Mutating a nanobody against an anti-sigma factor antagonist

The target is an anti-sigma factor antagonist: MDLDLSARDLEGVSVVAVNGEIDVYTAPRLRDRITDLVGSGTYRIVIDLEGVEFLDSTGLGVLVGGLKKVRAHNGSLQLVCTQERLLKIFRITGLAKVFAIHEDVASAVAAA

The starting nanobody, numbered sequentially along its chain: QVQLVESGGGVVQTGDSLMLSCTVSGHISPLDILGWFRQTPRKQREFVAAIDTDIDFAIYGNSVKGRFTVSRDNAKNMVYLRMNSLKPEDTAVYFCAVAEDFAGFQERPPEVAYWGQGTQVTVSS

Here is the predicted structure of the unmutated complex.
Amino acid sequence: MDLDLSARDLEGVSVVAVNGEIDVYTAPRLRDRITDLVGSGTYRIVIDLEGVEFLDSTGLGVLVGGLKKVRAHNGSLQLVCTQERLLKIFRITGLAKVFAIHEDVASAVAAA
Amino acid sequence: QVQLVESGGGVVQTGDSLMLSCTVSGHISPLDILGWFRQTPRKQREFVAAIDTDIDFAIYGNSVKGRFTVSRDNAKNMVYLRMNSLKPEDTAVYFCAVAEDFAGFQERPPEVAYWGQGTQVTVSS
Repeated sequence: MDLDLSARDLEGVSVVAVNGEIDVYTAPRLRDRITDLVGSGTYRIVIDLEGVEFLDSTGLGVLVGGLKKVRAHNGSLQLVCTQERLLKIFRITGLAKVFAIHEDVASAVAAA
Repeated sequence: QVQLVESGGGVVQTGDSLMLSCTVSGHISPLDILGWFRQTPRKQREFVAAIDTDIDFAIYGNSVKGRFTVSRDNAKNMVYLRMNSLKPEDTAVYFCAVAEDFAGFQERPPEVAYWGQGTQVTVSS
């Protein structure tokens, strides 16, 4: 199972690009990256899911946990996703009402 | 300190429904996740279900998806597991658990902060 995470700052927002599969084996790496960002004082985060090939319920749980962590610091966690198969997962689980999901990084950063 | 006390276990027949309850006492962070595991005598504890304490989001183990529902009542400090369409394979000791995130419940071994004492569920044919 492969997961690649890269981060960059854009207009004071940390943009974390996620490539590969987010599942029970790889989700802890995403969790740890988010936890590290919050621990270092970063509370405005964009998770770019455009490179994600697979996303299961464990991965969704990590995103929920990340959202809660930044909200505890009056921050925000924005998602970027245009893949219909992933958007369907967010709709079916009810998380489309919880997350702001954007079509591009620029929009997500502006909302952060 | 957190204490978790399960109740509602018992002997039921295949196809029956049963609801387990877990009373949570002590301090739990709004960031914590509440959930359920189960164990048979010769196996490691198997993840059953987990629910966020704040956001309306839950995850389920593959063997119980579609049959079991986890829920909570924060005002009463309770978490519940409603088990429908029970099978003999669901026979186990069911444990209430607290973890810091959903990934913790899925790790091997699970990263669980607190365990309950367990309640026996027996499903006969």

All structures and effects described here come from computation, and none was measured in an experiment.

The first variant is L31I+F102L+Q106R. In the starting nanobody, Leu31 of CDR1 rests against the target's Lys68. In CDR3, Phe102 covers target Gly61, while Gln106 lies against target Val24 and Thr58 and hydrogen-bonds to the latter. Computed binding goes down, and the model cannot place the variant reliably. Losing the aromatic ring or the hydrogen bond could be responsible, but the mutations cannot be separated here.

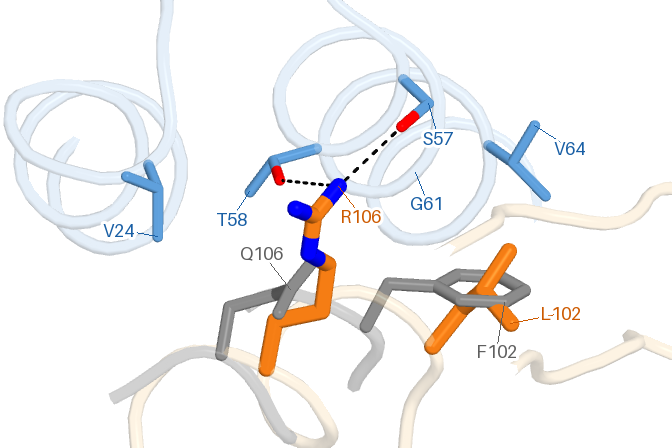
Q106R and F102L near target Val24, Thr58 and Gly61, with old side chains in gray, new ones in orange and target residues in blue. Dashes in these pictures mark polar contacts in a single prediction; a bond that most other predictions lack is treated as absent in the text.

In I33L+D101L+F102V, the binder's Ile33 only grazes target Lys68, Asp101 forms a salt bridge with target Arg31, and Phe102 sits on Gly61. The combination is predicted to be very harmful, leaving no dependable binding position. Leucine cannot pair with arginine's charge, and valine covers much less surface than phenylalanine, so either may contribute.

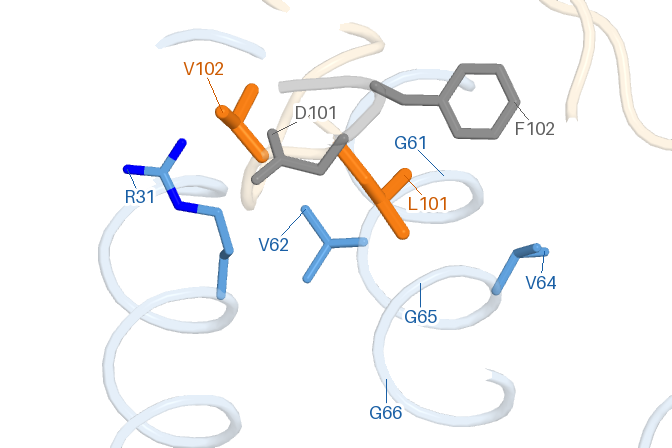
D101L and F102V near target Arg31 and Gly61, with the variant laid onto the parent's pose.

T53I+F57P+Q106M changes CDR2 as well as Gln106, the partner of target Thr58. The binder's Thr53 lightly touches Lys68, and its Phe57 nestles among target Leu60, Gly61, Val64 and Leu95. This is a much poorer predicted binder, with no settled placement. Proline is a plausible culprit, since it removes a ring from a hydrophobic patch and constrains the backbone.

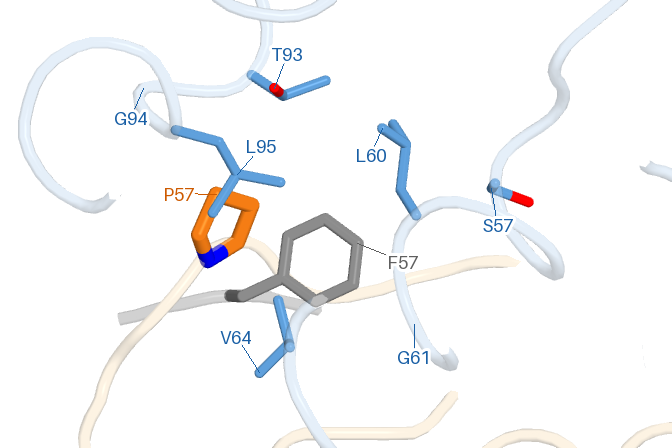
F57P among target Leu60, Gly61, Val64 and Leu95, with the variant laid onto the parent's pose.

D52Q+F57Y+E107Q adds a hydroxyl to the ring on that patch and neutralizes two binder acids: Asp52, which pairs with target Lys68, and Glu107, which pairs with target Arg31. Predicted binding is greatly reduced, and no trustworthy complex emerges. Giving up both salt bridges at once may be the cost, and the result says little about tyrosine itself.

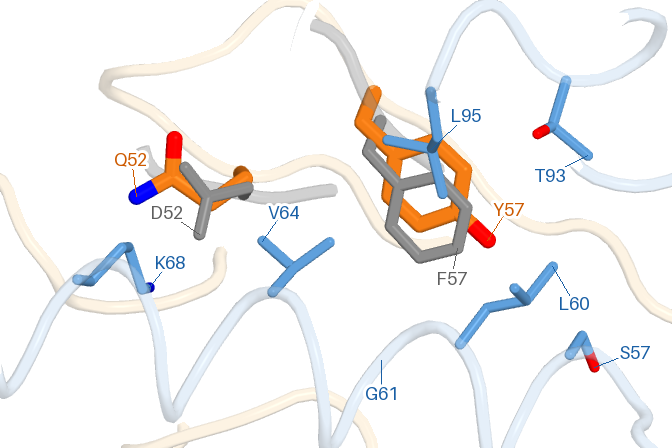
F57Y and D52Q with target Leu60, Val64, Lys68 and Leu95.

Q106L alone replaces the glutamine that touches target Val24 and hydrogen-bonds to Thr58. By the model, this variant is less likely to bind, and its position is uncertain. Leucine is similar in size but cannot make the hydrogen bond, which suggests that this spot prefers a polar group.

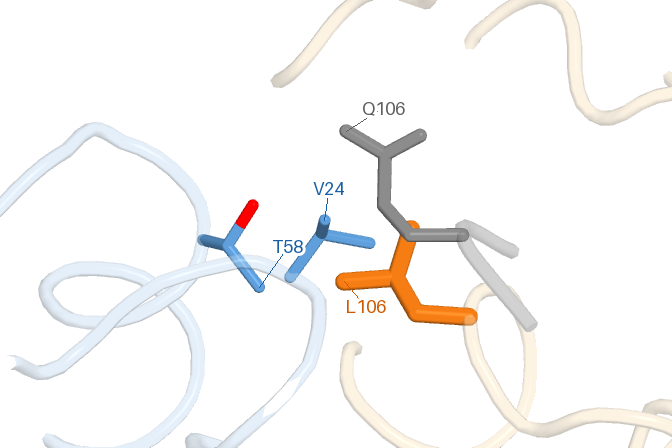
Q106L beside target Val24 and Thr58.

I33V+D54N+G104S involves marginal contacts: the binder's Ile33 and Asp54 brush target Lys68, and Gly104 brushes target Arg31. Predicted binding is essentially unchanged. Asn54 still brushes the lysine, while Val33 and Ser104 make no lasting contact. The binder's Asp32 takes over from Pro30 and Leu31 at Lys68, forming a salt bridge, and Asp101 packs less against Arg31. The gains and losses seem to cancel, and the starting design remains the parent.

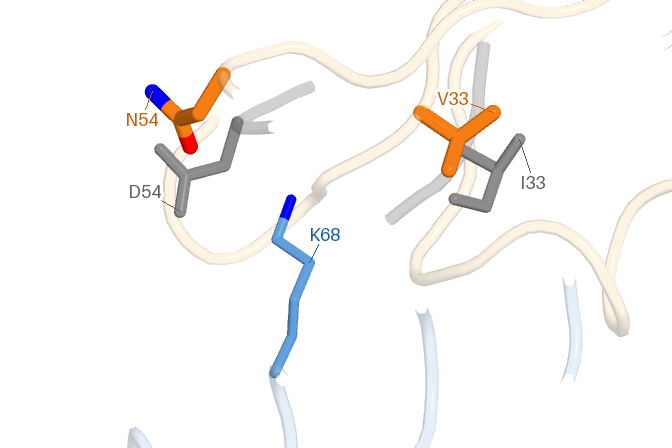
D54N and I33V near target Lys68.

A103L enlarges a CDR3 alanine that barely reaches target Arg31, Thr58 and Val62. Computed binding goes up sharply. Leu103 settles against all of these and also reaches target Ala27 and Pro28, although Asp101 loses its packing against Arg31. The leucine probably fills a largely nonpolar space between helices that alanine left open. As a lone mutation it earns the credit, and this variant becomes the parent.

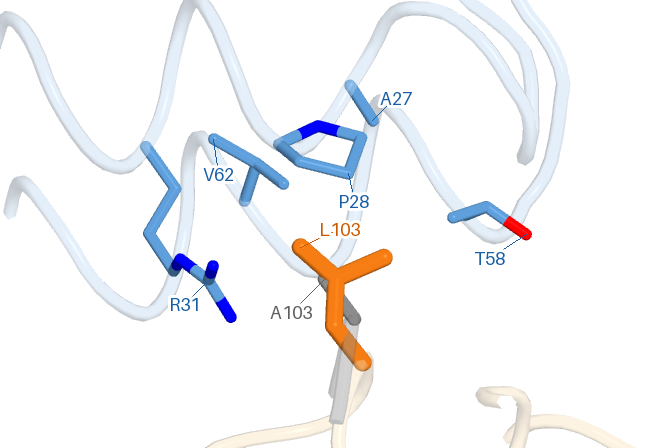
A103L among target Ala27, Pro28, Arg31, Thr58 and Val62.

L31I tests by itself the binder leucine that leans on target Lys68. It is predicted to be harmless but no improvement, so it is not kept. Isoleucine makes the same contact, apparently because either shape can lie along lysine's hydrocarbon stem. This points to the other mutations in the first variant as its likelier problem.

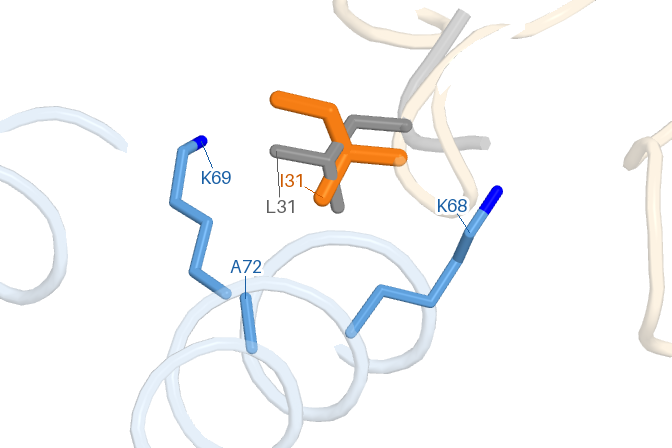
L31I near target Lys68, Lys69 and Ala72.

Q106T+E107A+R108K rewrites a stretch of CDR3 in which Gln106 hydrogen-bonds to target Thr58, Glu107 pairs with target Arg31, and Arg108 has no stable contact. The result is a better predicted binder and the new parent. Thr106 only skims Val24 and Thr58, and neither Ala107 nor Lys108 holds on to the target. The contacts do not explain the gain, though the Glu107 salt bridge is evidently dispensable in this setting.

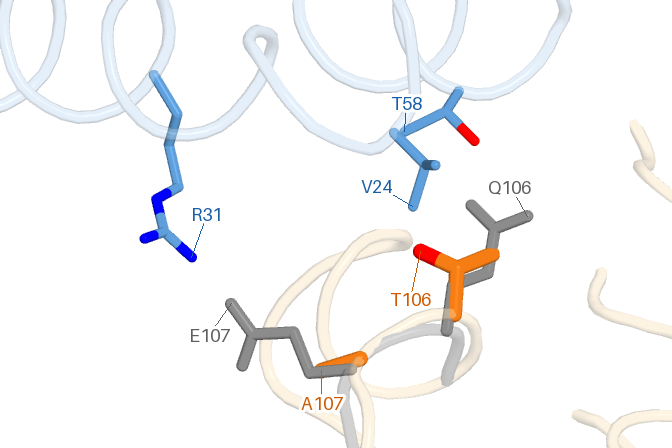
Q106T and E107A near target Val24, Arg31 and Thr58.

In I55Q+D56N+F102T, the binder's Ile55 is wedged against target Val64, Lys68 and Val98, Asp56 just reaches Thr93, and Phe102 covers Gly61. The model finds this variant far less likely to bind and gives it no clear position. Two hydrophobic contact residues turn polar together, which probably leaves the facing helices poorly covered.

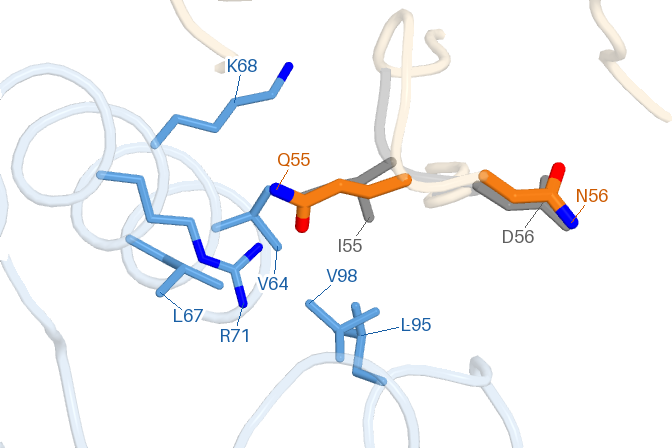
I55Q and D56N near target Val64, Lys68 and Val98.

L31N+I55V+D101S alters the binder's Leu31 on target Lys68, Ile55 on Val64, Lys68 and Val98, and Asp101 in its salt bridge to target Arg31. Computed binding falls steeply. Val55 keeps the same neighbors, but Asn31 and Ser101 hardly touch theirs, and Phe57 slips off Gly61. The lost salt bridge is a reasonable suspect, since the other variant lacking Asp101 also fared badly, though neither isolates it.

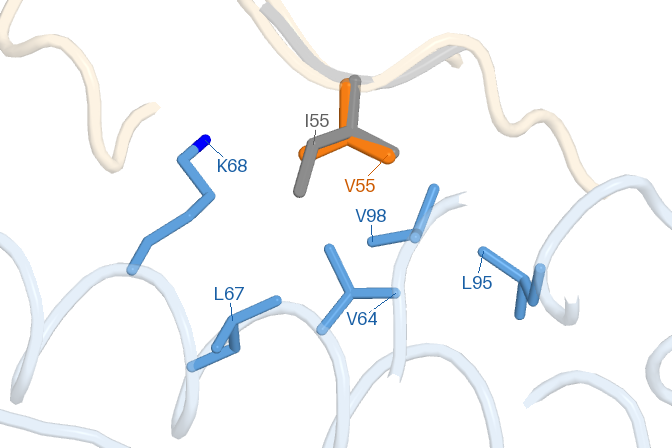
I55V beside target Val64, Lys68 and Val98.

P110S replaces a CDR3 proline that has no steady contact with the target. It is predicted to be helpful and is carried forward. Ser110 makes no contact either, but its neighbors shift: Thr106 now packs against and hydrogen-bonds to target Thr58, Lys108 meets Pro28, and Leu103 lets go of Thr58. Removing proline's backbone restraint may allow the loop to sit better.

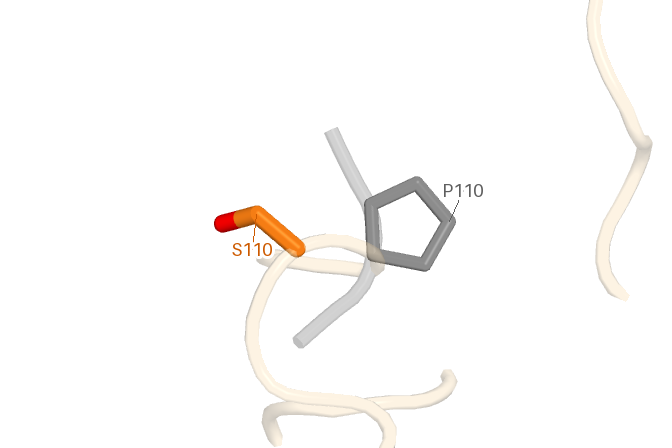
P110S, with the old binder laid onto the new pose and no target residue close enough to draw.

D54E+I55V+K108R makes three conservative swaps. The binder's Asp54 grazes target Lys68, Ile55 contacts Lys68 and Val98, and Lys108 rests on Pro28, close to the like charge of target Arg31. Predicted binding is reduced. Glu54 and Arg108 behave much like their predecessors, while Val55 trades Lys68 for Val64. The shorter valine may fill its site less well, but the contacts offer no firm explanation.

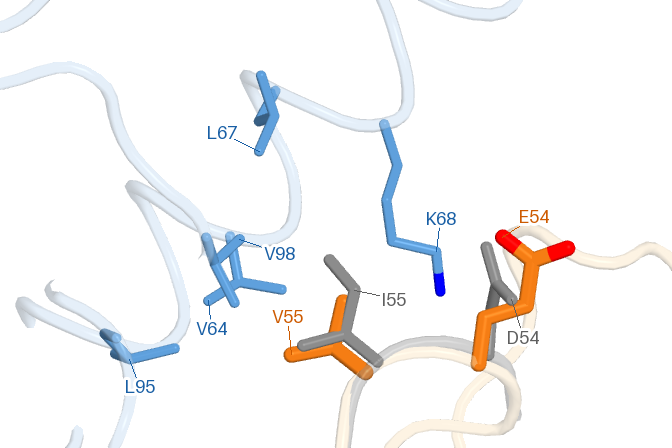
I55V and D54E near target Val64, Lys68 and Val98.

F57Q changes only the binder ring lying on target Leu60, Val64 and Leu95. This is a far poorer predicted binder, with no convincing placement. A flexible polar amide presumably cannot replace a broad aromatic face on this greasy patch, which marks the position as an anchor.

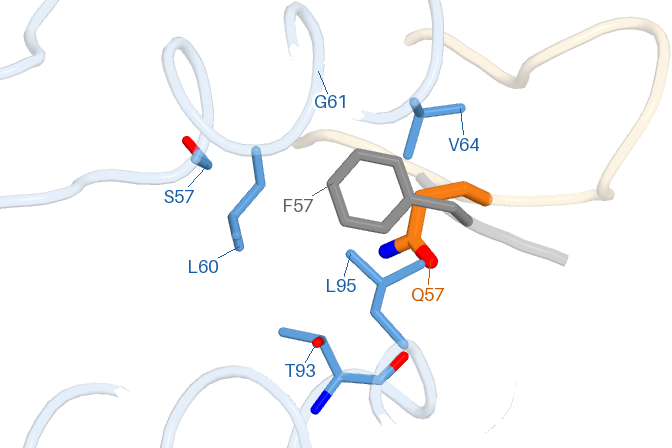
F57Q among target Leu60, Val64 and Leu95, with the variant laid onto the parent's pose.

L31P+I33V+F57Y changes the same ring, along with the binder's Leu31, which rests on target Lys68, and Ile33, which grazes it. Predicted binding is improved, and this becomes the parent. Tyr57 retains the hydrophobic contacts, adds Gly61 and Thr93, and hydrogen-bonds to the backbone of target Ser57. Pro31 and Val33 stay off the target, while Asp32 gains a backbone hydrogen bond to Lys68. Tyrosine is an appealing explanation, but the CDR1 changes may share the credit. Its earlier poor showing may have come from the accompanying loss of acids.

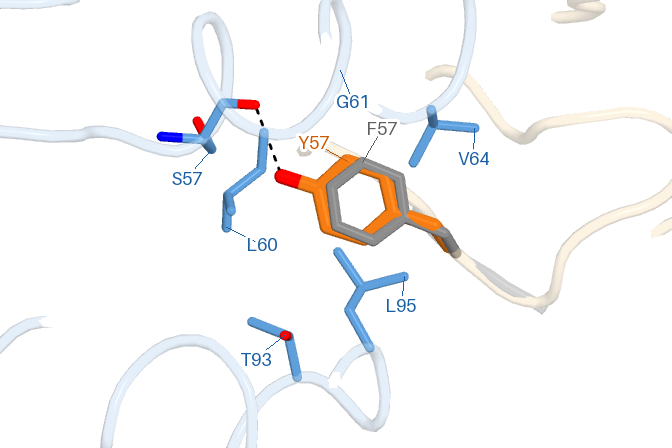
F57Y among target Ser57, Leu60, Gly61, Val64, Thr93 and Leu95.

In D32E+F102M+A107Y, the binder's Asp32 holds that backbone hydrogen bond to target Lys68, Phe102 lies on Gly61, and Ala107 scarcely touches Val24. Computed binding goes down. Glu32 keeps the hydrogen bond and adds a salt bridge, Met102 stays on Gly61, and Tyr107 reaches Val24 and Pro28. However, Tyr57 loses its packing on Val64, Thr106 on Thr58, and Lys108 on Pro28. The new contacts seem to come at the expense of the existing fit, perhaps because the bulky Tyr107 displaces the loop.

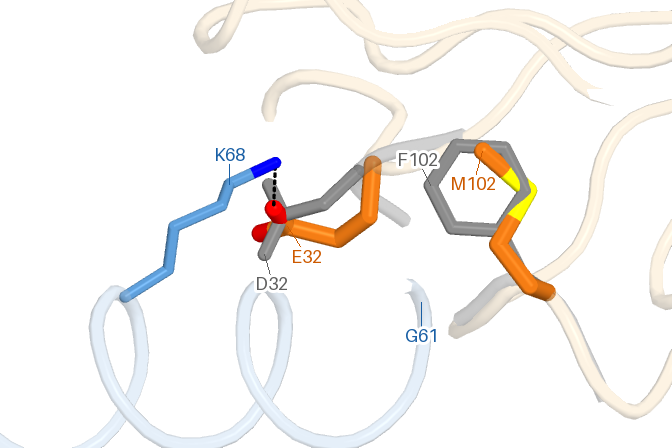
D32E and F102M with target Gly61 and Lys68.

The best design overall carries L31P+I33V+F57Y+A103L+Q106T+E107A+R108K+P110S. It is a much better predicted binder than the start, and its interface is modelled with confidence: QVQLVESGGGVVQTGDSLMLSCTVSGHISPPDVLGWFRQTPRKQREFVAAIDTDIDYAIYGNSVKGRFTVSRDNAKNMVYLRMNSLKPEDTAVYFCAVAEDFLGFTAKPSEVAYWGQGTQVTVSS

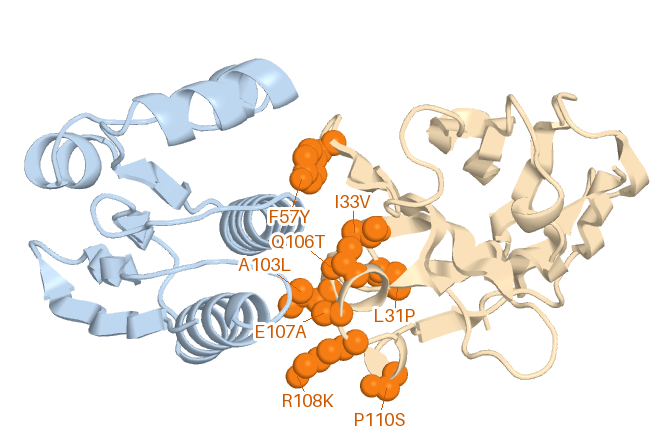
The whole final complex, with the target in pale blue, the binder in pale orange and side chains that differ from the start as orange spheres.

The predictions favor hydrophobic anchors on this target's helices. Binder position 57 wants an aromatic ring over target Leu60, Val64 and Leu95, with tyrosine also able to reach the backbone of target Ser57. Position 103 wants leucine's bulk against Ala27, Pro28, Arg31 and Val62. Ile55 against Val64, Lys68 and Val98, and Phe102 over Gly61, look worth keeping, although their replacements were only tried alongside other mutations.

Around those anchors, the model favors acids facing the target's basic residues: Asp52 at Lys68, Asp101 at Arg31 and Lys69, and Glu111 at Arg31. It also favors a polar residue at 106 that can hydrogen-bond to Thr58, and serine over proline at 110. Binder positions 31 and 33 appear more forgiving. The changes to avoid are removing the ring at 57, making the hydrophobic anchors smaller or polar, neutralizing Asp52 or Asp101, and adding peripheral bulk that disturbs the central packing.